# Reading a nanobody's interface with a PilZ domain protein

The target was a PilZ domain-containing protein from Desulfobulbus, possibly a single domain of it: MDKRQYPRIKVRNMHIDVSDGIGACSGTVHDISRSGLCLFDLPARVGRKSASYTVVVSHGDRLFKFRVRPRWQTADRLYKRMGVEIADPPARWRDYVHALEPVARRNG

The starting binder was a 113-residue nanobody: QVQLQESGGGLVQPGGSLRLSCAASGTIFFDFPVGWYRQAPGKERELVASISSSGRTYYAESVEGRFTISRDNVKNTLYLQMNSLKPEDTAMYYCRDFLNDSWGQGTQVTVSS

This is the structural model for those sequences.
């Protein structure tokens, strides 16, 4: 039986600020789920030295603050992409993402 | 030990302007997102404006075009310029440091004829 992760939703104009323990940086959010985010445009210096980061996610007039754990990362010269898992996603986040998810189709 | 102190509130007529300030003391750094919230009587505290570490700004729809958030990293101070004030803007205004979840004591803004 296949374990399904929550749906991933591509987003536009969603931004993230990340505290990496040394300073803060910003990037863009490419896609989201109820439990995770895919981050683009992070400075390459965003370190691999922290087990978790404090982030603020911005979309329109909505702000969300939570902690995330890196799950994977790649570097593209000057910039970094990072997949992160949200530690204990707040209900406000889960509800916001759920409202953006496509209507589920029932099938066997 | 670390504190945020708002100032600049007051009574103003509709159409008027006010500039709020939030001074940080201690080890609070405005190099992570900071913002202004407001709370009207009987309502929940709501985000009014925020500014990111890179300087990108966000505004609630009800204030966009009328309010401007800014920060002075030298003075470690956050500002909210409020123009074209309406009675609906009447509230206690708070600044928030998102990194430490610190809040100020608030400054009252009252827009009334």
């Amino acid at each position: 039986m296949d374990k399904r992760q929550y749906p991933r939703i591509k987003v536009r104009n969603m931004h993230i600020d990340v505290s990496d323990g040394i300073g803060a940086c910003s990037g863009t959010v490419h896609d989201i789920s109820r439990s995770g985010l895919c981050l683009f445009d992070l400075p390459a210096r965003v370190g691999r030295k922290s087990a978790s980061y404090t982030v603020v996610v911005s979309h329109g007039d909505r702000l969300f603050k939570f902690r995330v754990r890196p799950r994977w990362q790649t570097a593209d010269r000057l910039y970094k992409r990072m997949g992160v898992e949200i530690a204990d996603p707040p209900a406000r986040w889960r509800d916001y993402v759920h409202a953006l998810e496509p209507v589920a189709r029932r099938n066997g | 030990q670390v504190q945020l102190q708002e100032s600049g509130g007051g009574l103003v007529q509709p159409g008027g302007s006010l500039r709020l300030s939030c001074a940080a003391s201690g080890t609070i750094f405005f190099d992570f997102p900071v913002g202004w919230y407001r709370q009207a009587p009987g309502k929940e505290r709501e985000l009014v404006a925020s500014i990111s570490s890179s300087g990108r700004t966000y505004y609630a729809e009800s204030v966009e075009g009328r309010f401007t958030i800014s920060r002075d990293n030298v003075k470690n101070t956050l500002y909210l310029q409020m123009n074209s004030l309406k009675p609906e803007d009447t509230a206690m205004y708070y600044c928030r440091d998102f990194l430490n979840d610190s809040w100020g004591q608030g400054t009252q803004v009252t827009v009334s004829s």

The site was mostly a strand surface. On the target, Val56 and Leu63 offered nonpolar side chains, with Asp17 and Lys65 supplying charges nearby. The binder initially met it through Phe32 and Pro33 in CDR1, framework Leu47, several CDR2 residues, and Phe98, Leu99 and Asp101 in CDR3. Numbering runs sequentially along each chain, without an antibody scheme.

Every structure and outcome here reflects how a prediction model saw the interface, and none was measured in a laboratory.

## The aromatic side chains

The first variant combined F32I, P33D, Y58Q and F98Y, and the predicted effect was strongly negative. No reliable pose emerged. Binder Phe32 had lain across target Asp17 to Ser19 and Thr54 to Val56, with Pro33 beside Asp17. Losing the ring or bringing two acids together could have hurt, but neither was tested alone.

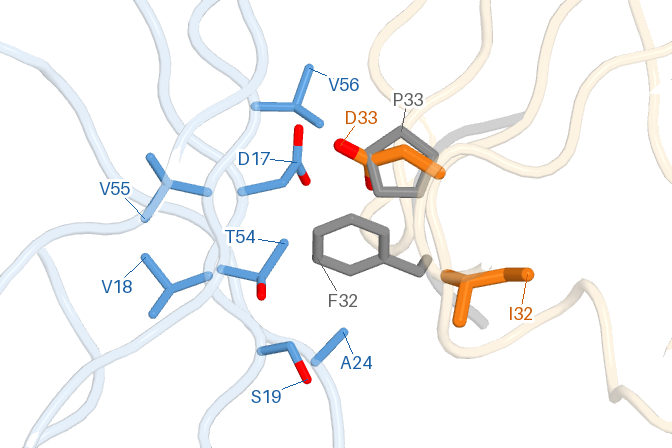
F32I and P33D are laid onto the earlier pose near target Asp17, Ser19 and Val56, with old side chains gray, new ones orange and target residues blue. Here and below, any dashes link polar atoms that lie close in one sampled model; the text goes by what most predictions agree on, which may be fewer bonds.

F32A, R56F, Y59W and F98Y together also gave a large predicted loss, with no dependable placement. Alanine removed the binder's Phe32 ring, while tyrosine added a hydroxyl to a ring that had rested on nonpolar target Val56 and Leu63. Either was a plausible cost.

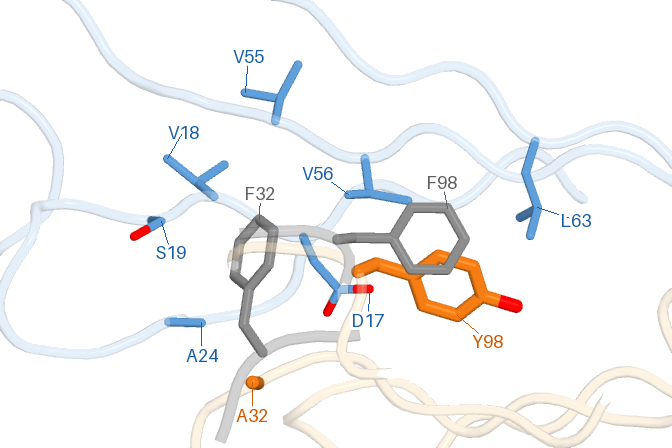
F32A and F98Y are shown with target Asp17, Val56 and Leu63.

Y59L alone was about level by the score, so the starting design stayed. Neither side chain at this CDR2 position held a steady contact with the target, which probably explained the indifference.

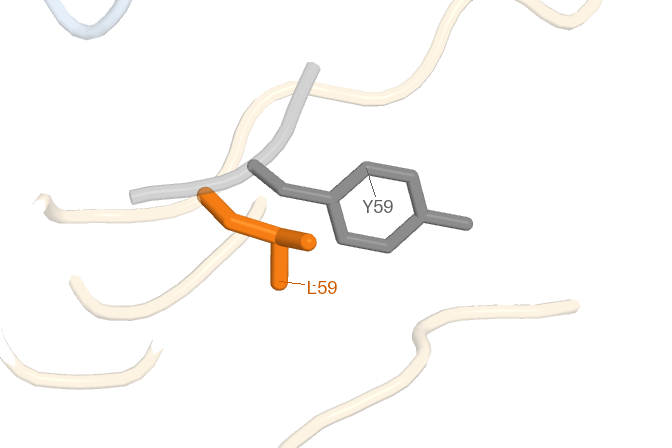
Y59L is shown with no target residue near enough to draw.

Next door, Y58L was computed to be favorable and became the current lead. Tyrosine had touched target Gly60, whereas leucine settled against Asp61 and Arg62, perhaps fitting that loop better in this pose. The gain came even though binder Ser53 lost its backbone hydrogen bond to Asp17 and binder Glu61 approached the like-charged target Asp61.

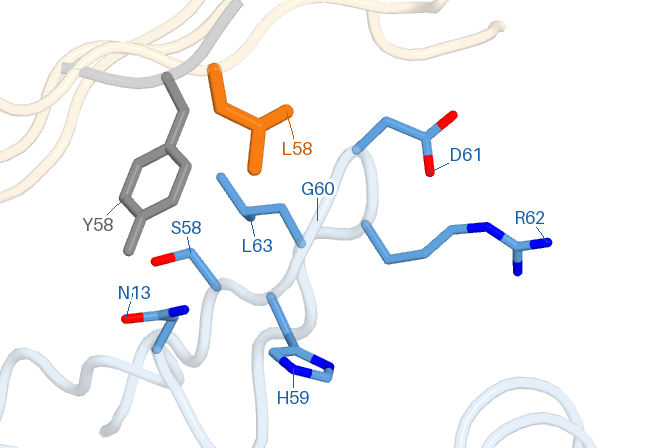
Y58L is shown beside target Gly60, Asp61 and Arg62.

## CDR2, CDR3 and the strand surface

A variant carrying S50I, S52D, R56K and L58F was far inferior by the score and could not be placed with confidence. Binder Arg56 had formed a salt bridge with target Asp17, and Ser52 had grazed that same acid. An aspartate there might have been repelled, though the other replacements clouded the cause.

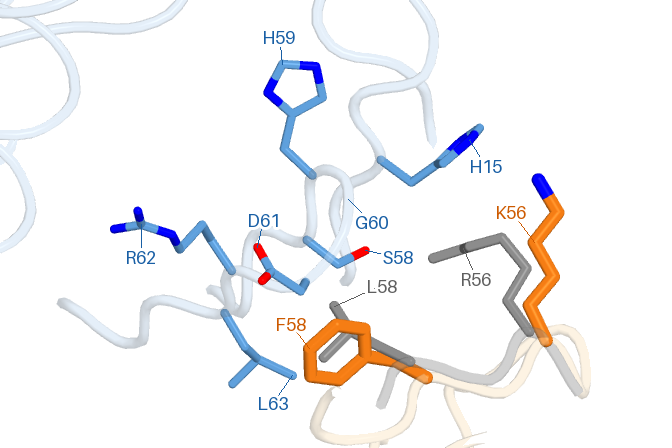
L58F and R56K are shown near target His15, Asp61 and Arg62.

F98W by itself produced a large predicted loss. The binder's phenylalanine had covered target Val56 and Leu63 and made a backbone hydrogen bond to Lys65. With tryptophan the pose became uncertain, suggesting that the larger ring was poorly accommodated among these particular neighbors.

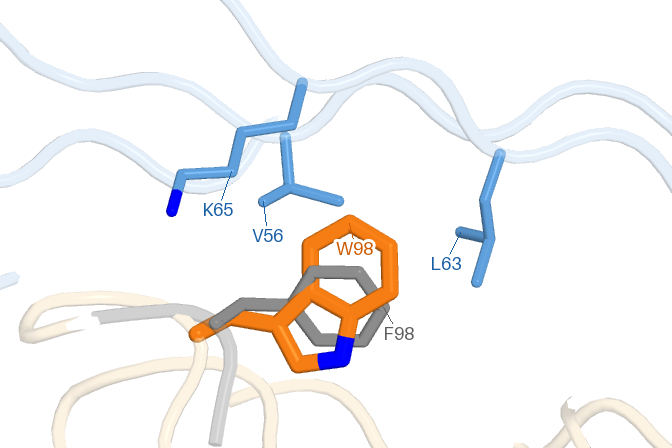
F98W is shown with target Val56, Leu63 and Lys65.

For R56L, L58Y, Y59I and R96L, the predicted effect was again strongly negative, leaving no trustworthy pose. The set removed a possible repulsion between binder Arg96 and target Lys65, but also gave up the charge with which Arg56 had paired with Asp17.

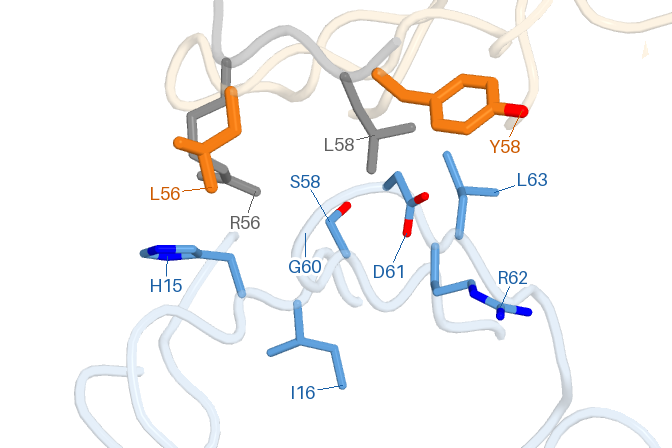
L58Y and R56L are shown near target His15, Gly60 and Asp61.

F98I was computed to be unfavorable. Isoleucine kept the contacts with target Val56, Leu63 and Lys65, yet binder Phe32 slipped away from Asp17, Val18 and Ser19 and picked up Gly23. The shape at position 98 apparently influenced how CDR1 sat.

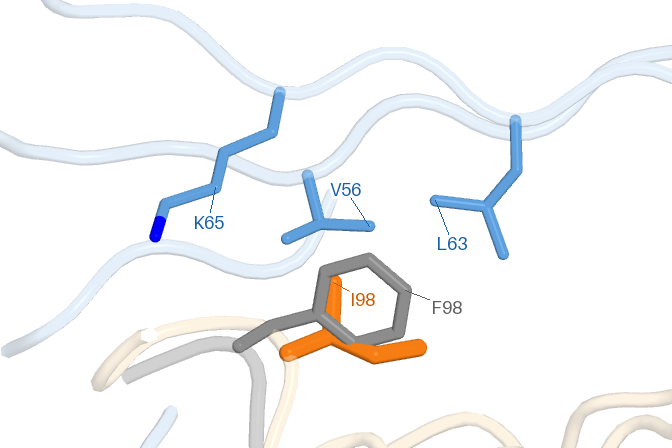
F98I is shown against target Val56, Leu63 and Lys65.

Combining D31F, R56Q, L58T and D101W brought a large predicted loss and an unresolved pose. The variant discarded both binder charges that had made salt bridges, Arg56 to target Asp17 and Asp101 to target Lys65, although their share of the loss was unknown.

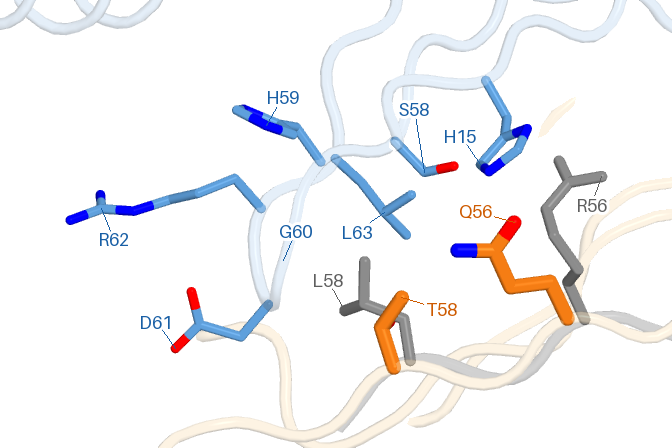
L58T and R56Q are shown near target His15, Asp61 and Arg62.

## CDR1 and the surface around Asp17

F32W was far inferior to the current lead by the score. Phenylalanine had nestled among target Asp17, Val18, Ser19, Ala24, Thr54 and Val56, while tryptophan yielded no convincing pose. That space probably had little room for a double ring.

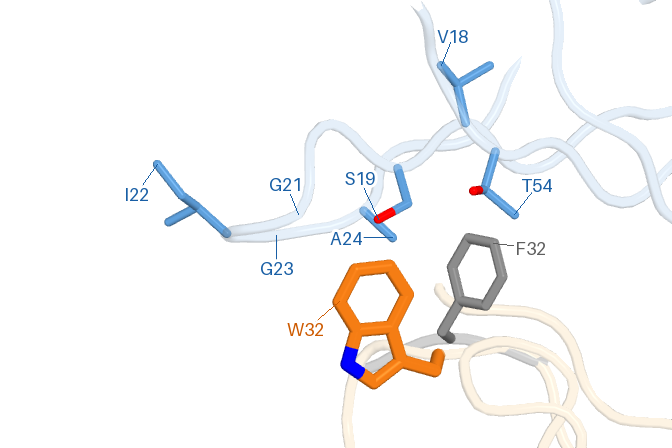
F32W is shown among target Val18, Ser19, Ala24 and Thr54.

S53A had an essentially neutral predicted effect and was not kept. The binder's serine had hydrogen-bonded to target Asp17, which alanine only brushed, so the hydroxyl seemed dispensable.

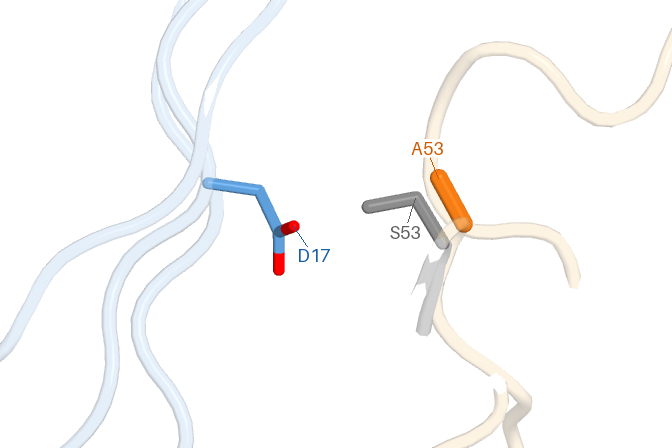
S53A is shown beside target Asp17.

D31V, P33M and F98W together gave a predicted gain, and this variant became the current lead. Binder Val31 only skimmed the target. Met33 reached Val56 and Leu63 and formed a backbone hydrogen bond to Asp17, plausibly using the amide hydrogen that proline lacks. Trp98 added packing against Lys65, and binder Ser53 bonded to Cys25 and Ser26, while the Arg56 salt bridge disappeared.

Tryptophan had been costly alone, so one or both CDR1 replacements evidently changed what position 98 could accept.

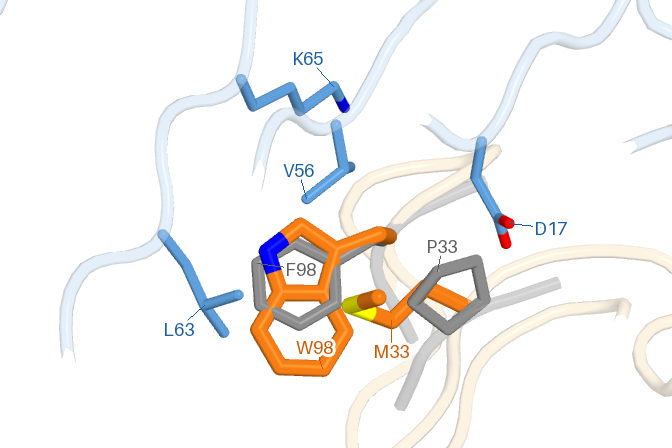
F98W and P33M are shown with target Asp17, Val56, Leu63 and Lys65.

The set F32Y, S50N, L58M and L99M was computed to be strongly unfavorable. Binder Tyr32 sat toward target Ser19, Gly23 and Ala24, and Met99 occupied much of the surface that phenylalanine had covered. The added hydroxyl may have displaced the ring, or methionine may have competed for its place.

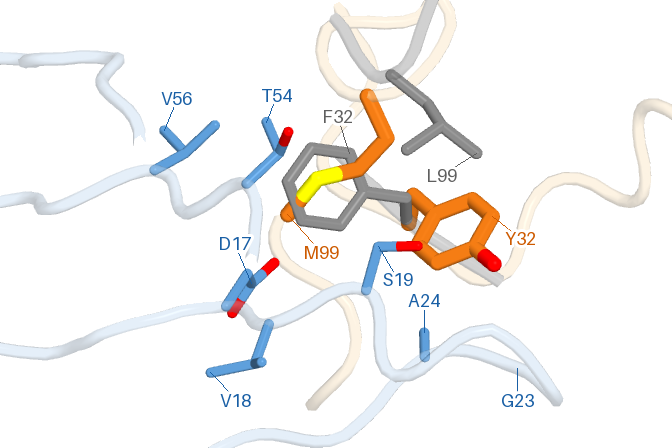
F32Y and L99M are shown near target Asp17, Ser19, Ala24 and Val56.

## CDR2 along the Ala24 to Ser26 strand

With F29I, S53A, S54A and L58Y, the variant was superior by the score and took over as the current lead. Binder Ala53 and Ala54 lost the serines' side-chain hydrogen bonds but kept backbone bonds to target Asp17 and Ser26. Ile29 made no steady contact, and the restored Tyr58 only grazed Gly60. Meanwhile, binder Leu99 gained a backbone bond to Lys65, and Asp101 packed against it. Better seating of CDR3 may have helped, but no single replacement could be credited.

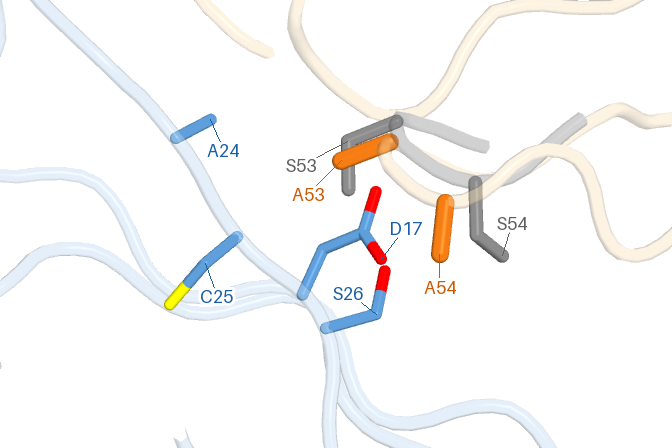
S53A and S54A are shown along target Asp17, Ala24, Cys25 and Ser26.

The predicted effect of S52N, A53T, L99I and D101E was negative. Binder Asn52 and Thr53 added hydrogen bonds to target Asp17, and the CDR3 contacts with Lys65 persisted. However, Met33 lost its backbone bond to Asp17, and Phe32 left Thr54 and Val55. The new polar contacts seemingly did not repay the disturbance to CDR1.

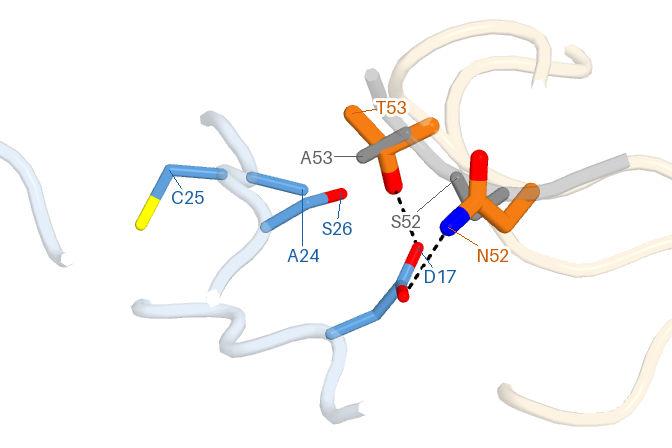
A53T and S52N are shown near target Asp17, Ala24 and Ser26.

M33A, S52A and A53S led to a large predicted loss. Binder Ala33 kept the backbone bond to target Asp17 and still touched Val56, Ser53 regained its hydrogen bonds, and Phe32 lost touch with Ala24. These modest changes did not explain the size of the loss, though methionine's bulk may have mattered.

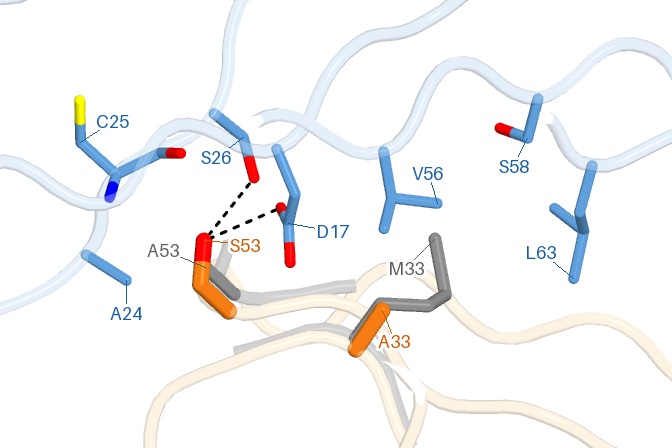
A53S and M33A are shown with target Asp17, Ser26 and Val56.

F32P, A53Y and R56K were computed to be strongly unfavorable. Binder Pro32 touched only target Asp17, Tyr53 lost the packing on Cys25, and Lys56 lacked arginine's hydrogen bond to His15. Trp98 also lost its backbone bond to Lys65. Removing the Phe32 ring was a likely contributor.

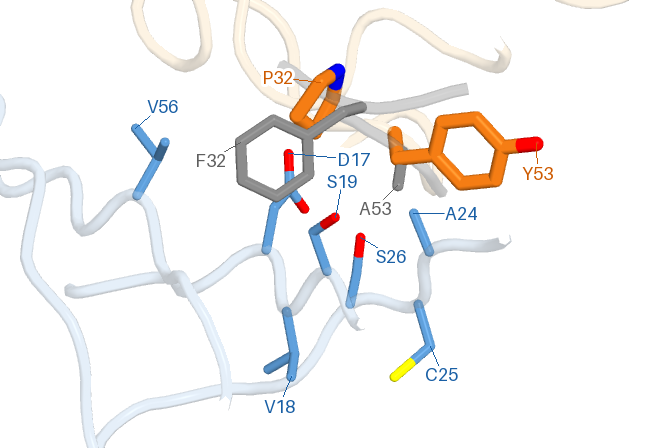
F32P and A53Y are shown near target Asp17, Ala24, Cys25 and Val56.

## The whole interface

The best design carried F29I, D31V, P33M, S53A, S54A and F98W, with position 58 back to tyrosine. It was far superior to the start by the score, and its interface was predicted with confidence: QVQLQESGGGLVQPGGSLRLSCAASGTIIFVFMVGWYRQAPGKERELVASISAAGRTYYAESVEGRFTISRDNVKNTLYLQMNSLKPEDTAMYYCRDWLNDSWGQGTQVTVSS

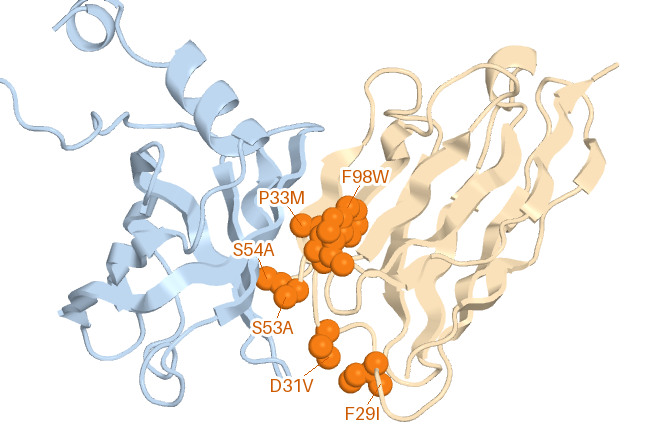
The final complex shows the target in pale blue and the binder in pale orange, with orange spheres marking side chains that differ from the start.

For this target, the predictions favored phenylalanine at binder position 32, spanning the strands around target Val18 and Val56. Every variant that replaced it suffered a large loss, although only tryptophan was tested alone. They also favored methionine at 33, offering a backbone bond to Asp17 and nonpolar bulk against Val56. Position 98 preferred an aromatic ring over Val56 and Leu63, with tryptophan favorable only alongside the CDR1 replacements.

Small residues at binder positions 53 and 54 sufficed for backbone bonds to target Asp17 and Ser26. Arg56 met His15, Leu47 rested on Asp61 and Leu63, and Leu99 and acidic Asp101 held Lys65. Both leucine and tyrosine served at 58, depending on context. The predictions argued against enlarging position 32, changing 98 in isolation, or adding hydrogen bonds around Asp17 at the expense of CDR1's fit.